# Side-chain swaps in a minibinder against Cas4

This site on the CRISPR-associated exonuclease Cas4 of Sulfuracidifex tepidarius mixes aromatic rings and a methionine with hydroxyls, exposed backbone and charges of both signs. A binder has to cover the greasy parts without leaving the polar groups stripped of water and unpaired.

Target sequence: MITGTTVKHYVYCPRIVHLEALGFRERVTQYMVEGKEKEEEAYEDLSPKLPLEKGKFYSTEGLSGFPDFIVRGQWVSPLDVKVSNKVRLDHKAEVLFYCYLMELSGERVKEGMLYYLPVKKLVRLNYSSQEREYVKRIIKEIIISKITDPKVRQPVRKCLNCGFRRWCNPRLKSFGEA

Starting minibinder, 78 residues: NDDDDDSDEDKELYRIFERLLPYMERSIRSGGNSVMSSMSLDELFRKFKQFMRRLRRQGIHNLTIRQLFRLFERFLEQ

Backbone model:
Amino acid sequence: MITGTTVKHYVYCPRIVHLEALGFRERVTQYMVEGKEKEEEAYEDLSPKLPLEKGKFYSTEGLSGFPDFIVRGQWVSPLDVKVSNKVRLDHKAEVLFYCYLMELSGERVKEGMLYYLPVKKLVRLNYSSQEREYVKRIIKEIIISKITDPKVRQPVRKCLNCGFRRWCNPRLKSFGEA
Amino acid sequence: NDDDDDSDEDKELYRIFERLLPYMERSIRSGGNSVMSSMSLDELFRKFKQFMRRLRRQGIHNLTIRQLFRLFERFLEQ
């Protein structure tokens, strides 16, 4: 079973996907209120400019996802809201995964979108054959990472902010856990 | 009545459902849970929404993900 979160975790660090498959859990309890507030602010910002709809559940072929919003015009586009101020590869991969999932579900998709709420920045991502093959490759690599330990090495800064560090590298002390 | 209100709830319920997916995969793999293994993700999510709405009507809150999964397994067996 592969979700947008699975893709984001893989691009962040493939070992997270392996640890999840072994039954380890990310250490966090999140309230839905945080997610709802960012989505409401983004909706107020974007709905005058885009034909924005609330997202919905998509599922096919062992894949599932729930993009934050859908932009519905001549084609449909997933739009995800981020609370960070920098464009990241894991964010891009997650949105391209939603493009792929929605296309497999019968939608006509030509782009995906990211909205970086703190800086009010809209990023548009092309979705064509190159991006489709990129997503398909990531899905294959995720399946492998669930079975085979990828044994990657990451910068310490990245590991200190990782919710799986106590399972992956217990030598790192619990500084700034959140 | 507008389905938009259900869309907000559906997103909330999906975030919880997503956290159950690893438990479902392990249960199917290890125990061969025949009810769960015979269902698509669409069917499982639809059943999960019914289950969560029932719990909320009963005033049941603050369950751990593990507790929630065990109750959901029992719900599917009915």

All structures and binding outcomes here are predictions, with no affinity measurements behind them. Each round is compared with the working design, the best so far. Swaps always name binder residues, and target residues are marked as such.

Round 1. Glu18Gln + Pro22Gln is predicted to bind worse. In the binder's first helix, Glu18 hydrogen-bonds to target Thr3 and Thr5, while Pro22 rests against target Arg25. A neutral amide may accept those bonds less well than a carboxylate, but the variant has no reliable pose to show this.

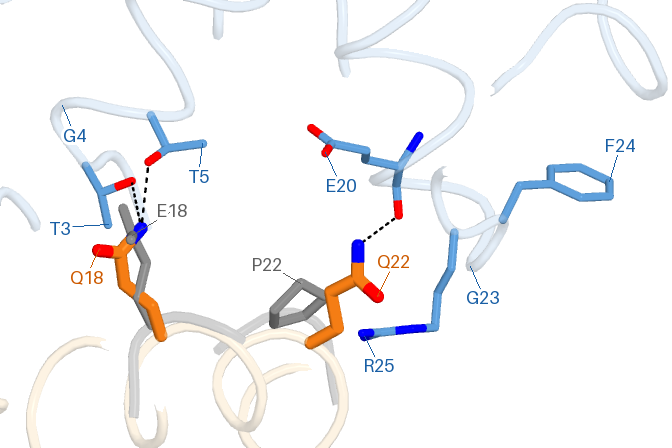
Glu18Gln + Pro22Gln near target Thr3, Thr5 and Arg25, with old side chains gray, new ones orange and target residues blue. Dashes in these pictures mark polar contacts in a single prediction; only those that persist from model to model count as bonds in the text.

Round 2. Ser7Asn + Glu18Lys + Tyr23Trp + Phe45Leu is predicted to destabilize the complex, and its placement is uncertain. The original residues meet target Lys54, the threonine pair, Arg25 (faintly) and Phe57, respectively. Lysine cannot accept hydrogen bonds as glutamate does, one possible cause among several.

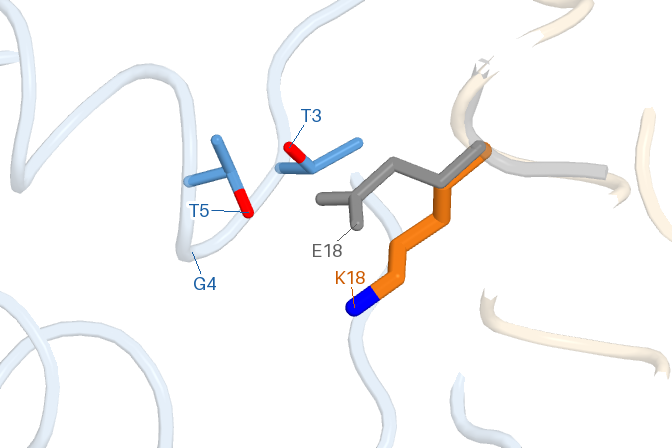
Glu18Lys, overlaid on the earlier pose, beside target Thr3, Gly4 and Thr5.

Round 3. With Arg15Tyr + Glu25Ile, the design is predicted to bind worse. Binder Arg15 forms a salt bridge with target Glu39, and binder Glu25 bonds to target Lys146 and the Met1 backbone. No dependable pose emerges, but neither uncharged replacement could keep a salt bridge.

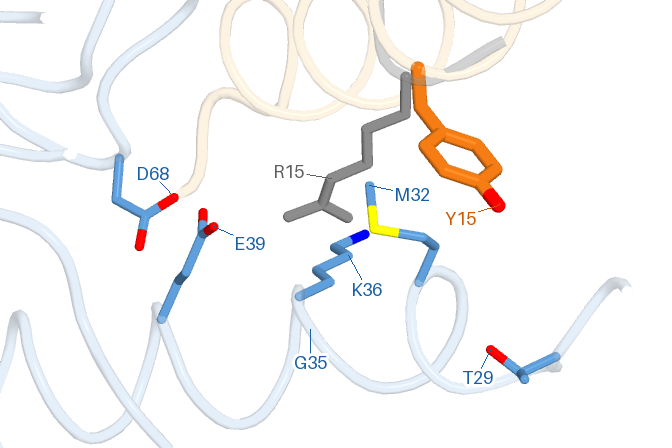
Arg15Tyr near target Gly35, Glu39 and Asp68.

Round 4. Asp5Leu + Ser7His + Asp10Gln + Tyr23Glu is predicted to stabilize the complex and becomes the working design. Binder His7 keeps serine's contacts and joins Gln10 against target Phe66. Binder Glu23 forms a salt bridge with target Arg25, which tyrosine only grazes, while binder Leu5 makes no lasting contact. Together the gains seem to outweigh binder Asp8 parting from target Lys54.

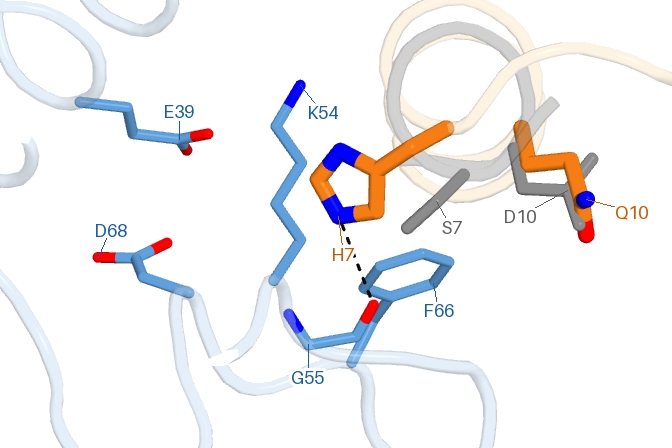
Ser7His + Asp10Gln near target Lys54, Gly55 and Phe66.

Round 5. Leu21Val + Arg66Ala is predicted to bind better and is kept. The smaller valine still covers target Met1, and binder Glu18 gains a bond to the target Thr5 backbone. Binder Ala66 brushes target Arg25, where arginine has no steady contact, so removing a nearby positive charge may also help.

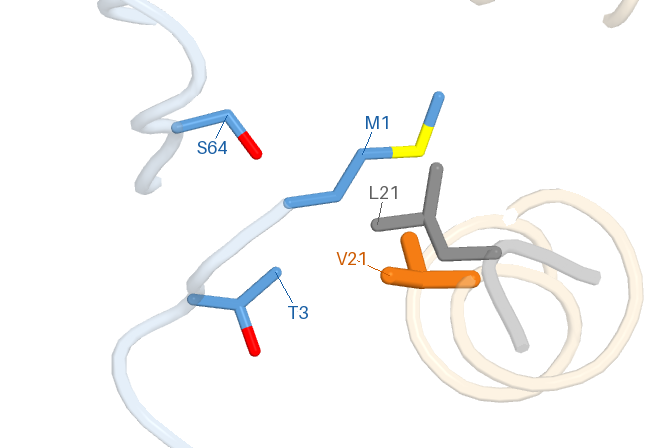
Leu21Val beside target Met1, Thr3 and Ser64.

Round 6. Lys11Phe + Glu18Asp leaves predicted binding about level and is not adopted. Phenylalanine gives up lysine's salt bridges to target Glu39 and Asp68 but lies against target Glu39 and Phe66. Aspartate still bonds to both target threonines, suggesting that a shorter acid can serve.

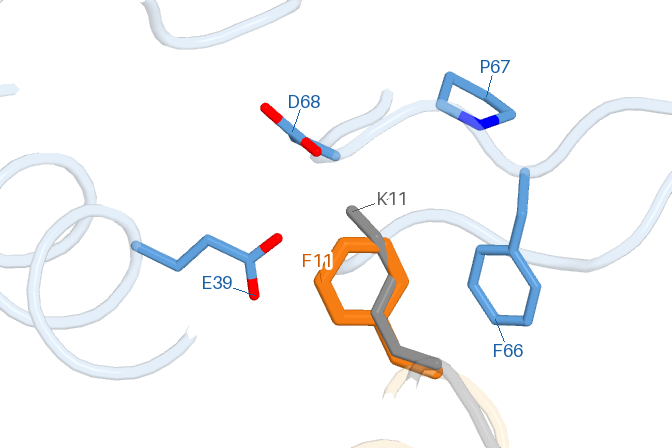
Lys11Phe near target Glu39, Phe66 and Asp68.

Round 7. The pair Leu41Val + Asp42Ala is predicted to stabilize the complex and carries forward. In the binder's third helix, valine retains leucine's contacts with target Met1 and Gly62, though not Leu63. Alanine only skims target Phe57, where aspartate presses against the ring, perhaps sparing the cost of partly burying a charge.

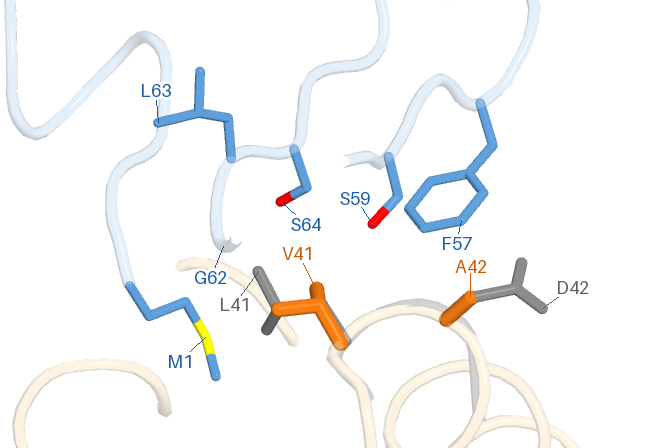
Leu41Val + Asp42Ala near target Met1, Phe57 and Gly62.

Round 8. Arg15His + Arg19Phe + Glu23Gln + Met24Leu is predicted to bind worse. Binder positions 15 and 23 lose their salt bridges to target Glu39 and Arg25. The new phenylalanine settles on target Val28 and leucine keeps the contact with target Met1, but this packing apparently fails to compensate.

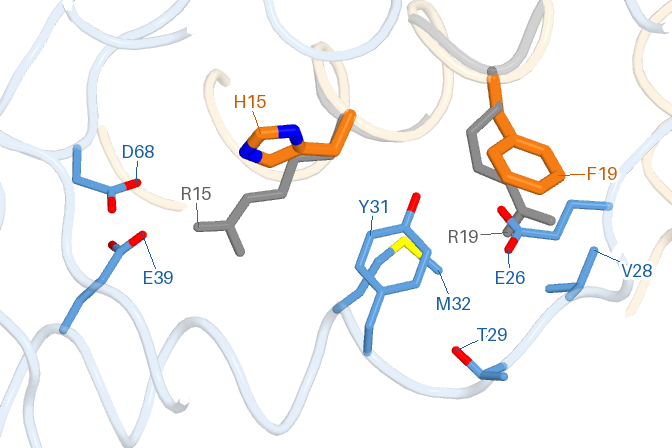
Arg19Phe + Arg15His near target Val28, Tyr31 and Glu39.

Round 9. Asp8Phe + Glu12Arg + Glu18Arg + Ala66Gly is predicted to destabilize the complex severely. Binder Arg18 still reaches target Thr5 but loses the bonds to its backbone and to target Thr3. Binder Phe8 trades a salt bridge with target Lys54 for packing against target Glu39. Either loss could matter; the other new residues make no steady contact.

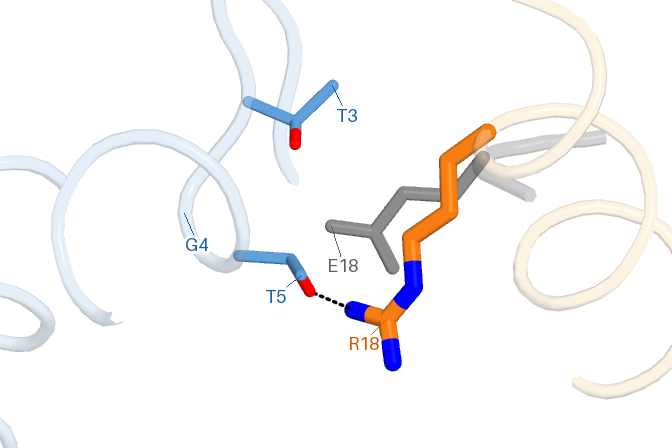
Glu18Arg beside target Thr3, Gly4 and Thr5.

Round 10. Much worse binding is predicted for Tyr14Ser + Arg19Trp + Glu25Arg + Arg29Met, with no trustworthy pose. Binder Tyr14 lies against target Phe57 and Phe66 and bonds to target Ser64 and Gly65, a span serine is probably too small to cover. Binder Arg25 would also face target Lys146 with a like charge.

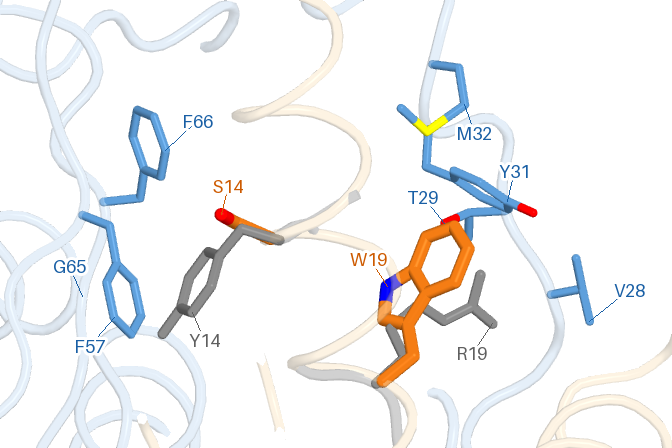
Tyr14Ser + Arg19Trp, overlaid on the earlier pose, near target Val28, Phe57 and Phe66.

Round 11. Phe45Met + Ile65Met is predicted to bind worse. Binder Met45 still touches target Phe57, while binder position 65 loses its faint contact with target Arg25. A flexible chain may suit the target's ring less well than another ring does, though the contacts explain little.

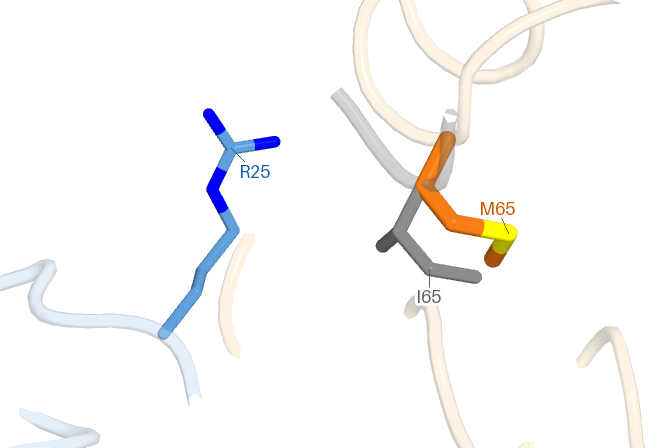
Ile65Met near target Arg25.

Round 12. Glu18His + Arg26Met is predicted to destabilize the complex greatly, leaving its geometry unresolved. Methionine removes a positive charge near target Arg25, although it replaces a residue that rests on target Ala21 and Gly23. Any relief is plausibly outweighed by losing the carboxylate at the target threonines.

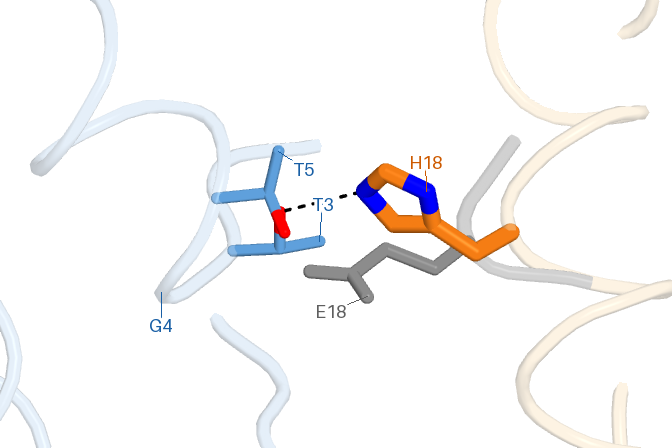
Glu18His beside target Thr3, Gly4 and Thr5.

Round 13. With His7Glu + Glu25Gln, the design is predicted to bind far worse and cannot be placed reliably. The swaps remove the ring lying against target Lys54 and Phe66 and the charge paired with target Lys146. Either could be responsible.

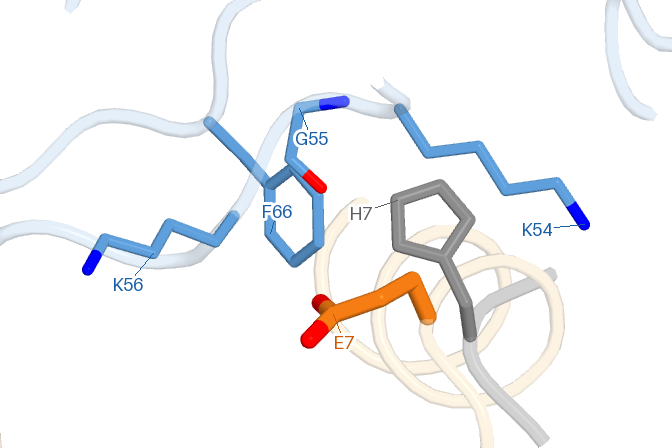
His7Glu near target Lys54, Gly55 and Phe66.

Round 14. Glu12Arg + Leu71Lys is predicted to bind better and enters the working design. Neither original residue contacts the target steadily, and afterward only the arginine grazes target Tyr31 and Val33. Binder Arg19 gains contact with target Val28, while binder Arg15 loses its bridge to target Glu39. These shifts do not clearly explain the gain.

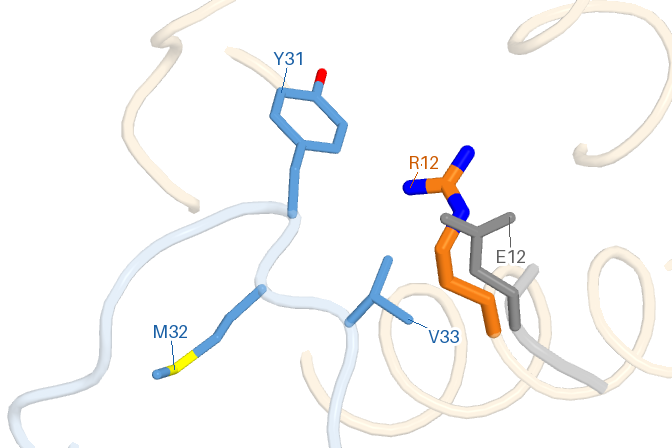
Glu12Arg near target Tyr31, Met32 and Val33.

Round 15. Gln10Val + Leu63Ala is predicted to destabilize the complex sharply, and no clear pose results. Binder Gln10 leans on target Phe66, and Leu63, in a binder loop, skims target Gln30 and Tyr31. Valine's poor helix propensity or a loosened loop might be the cause.

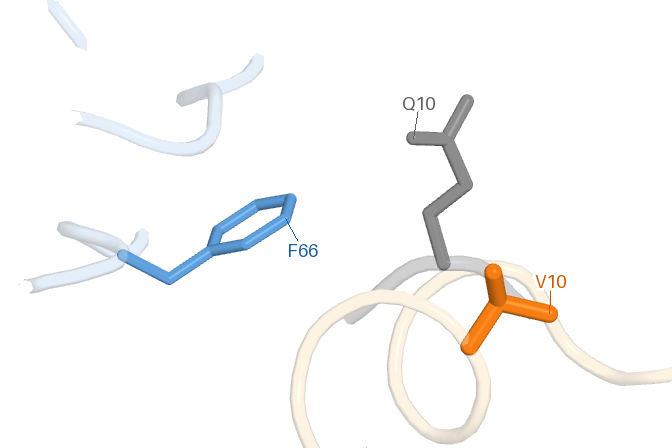
Gln10Val, overlaid on the earlier pose, beside target Phe66.

Round 16. For Tyr14Leu + Leu63Phe, predicted binding is far worse and the pose uncertain. Leucine is hydrophobic but lacks the ring and hydroxyl that tyrosine offers target Phe57, Phe66 and Ser64. The bulkier loop residue may share the blame.

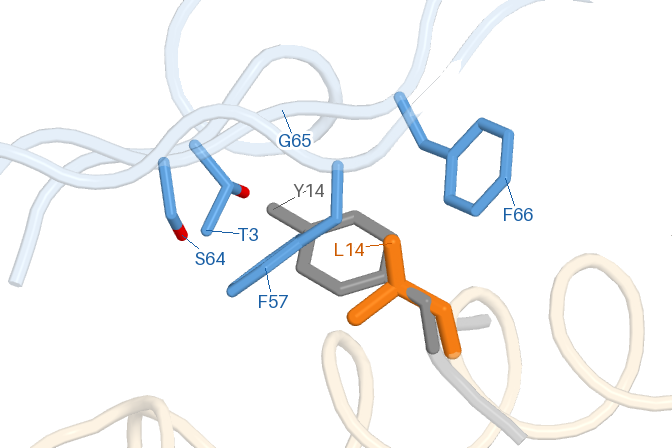
Tyr14Leu among target Phe57, Ser64, Gly65 and Phe66.

Round 17. Gln10His + Val41Arg + Phe45Lys + Leu68Val is predicted to bind much worse, without a reliable pose. Binder Val41 and Phe45 cover target Met1, Gly62 and Phe57, and long charged side chains probably fit this nonpolar patch poorly.

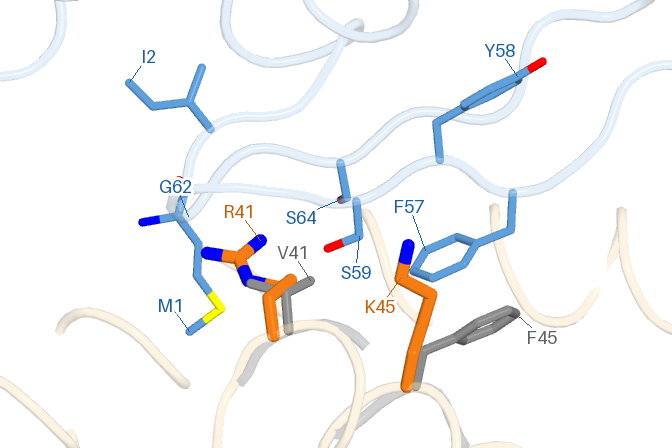
Val41Arg + Phe45Lys, overlaid on the earlier pose, near target Met1, Phe57 and Gly62.

Round 18. Leu63Lys + Leu68Ile is predicted to destabilize the complex strongly, again with doubtful placement. Both leucines only brush the target around Gln30, so their contacts do not account for the loss. They may instead support the binder's own fold.

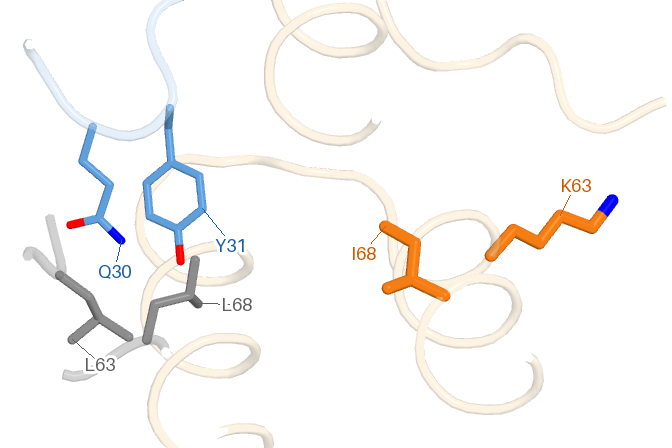
Leu68Ile + Leu63Lys, overlaid on the earlier pose, near target Gln30 and Tyr31.

The best design is that of round 14, which also carries the swaps of rounds 4, 5 and 7. It is predicted to bind far better than the start, with a confidently modelled interface.

Final sequence: NDDDLDHDEQKRLYRIFERLVPEMERSIRSGGNSVMSSMSVAELFRKFKQFMRRLRRQGIHNLTIAQLFRKFERFLEQ

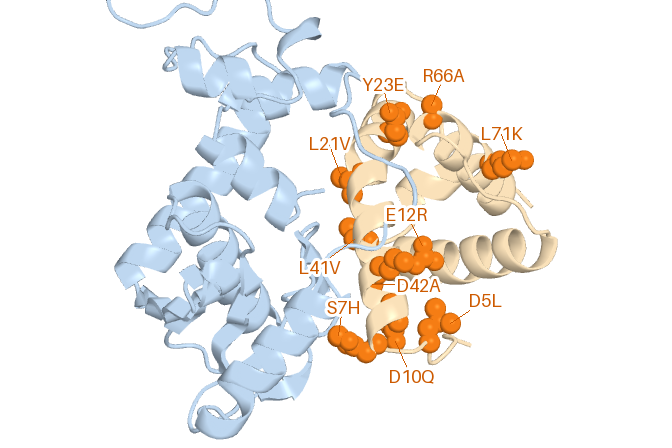
The whole final complex, with the target pale blue, the binder pale orange and side chains that differ from the start as orange spheres.

The predictions favor a binder helix with tyrosine at position 14 against target Phe57 and Phe66, an acid at 18 for target Thr3 and Thr5, and glutamates at 23 and 25 for target Arg25 and Lys146. Binder His7 and Gln10 meet target Lys54 and Phe66, and binder Arg15 finds target Glu39 or Asp68. On the nonpolar patch, they favor valines at binder positions 21 and 41 over target Met1, with alanine at 42 and phenylalanine at 45 beside target Phe57.

Because every round combines swaps, these assignments remain inferences. In the binder, the predictions argue against neutralizing or reversing the acids at 18, 23 and 25, removing the rings at 14 and 45, putting charge on the nonpolar patch, or replacing the loop's Leu63.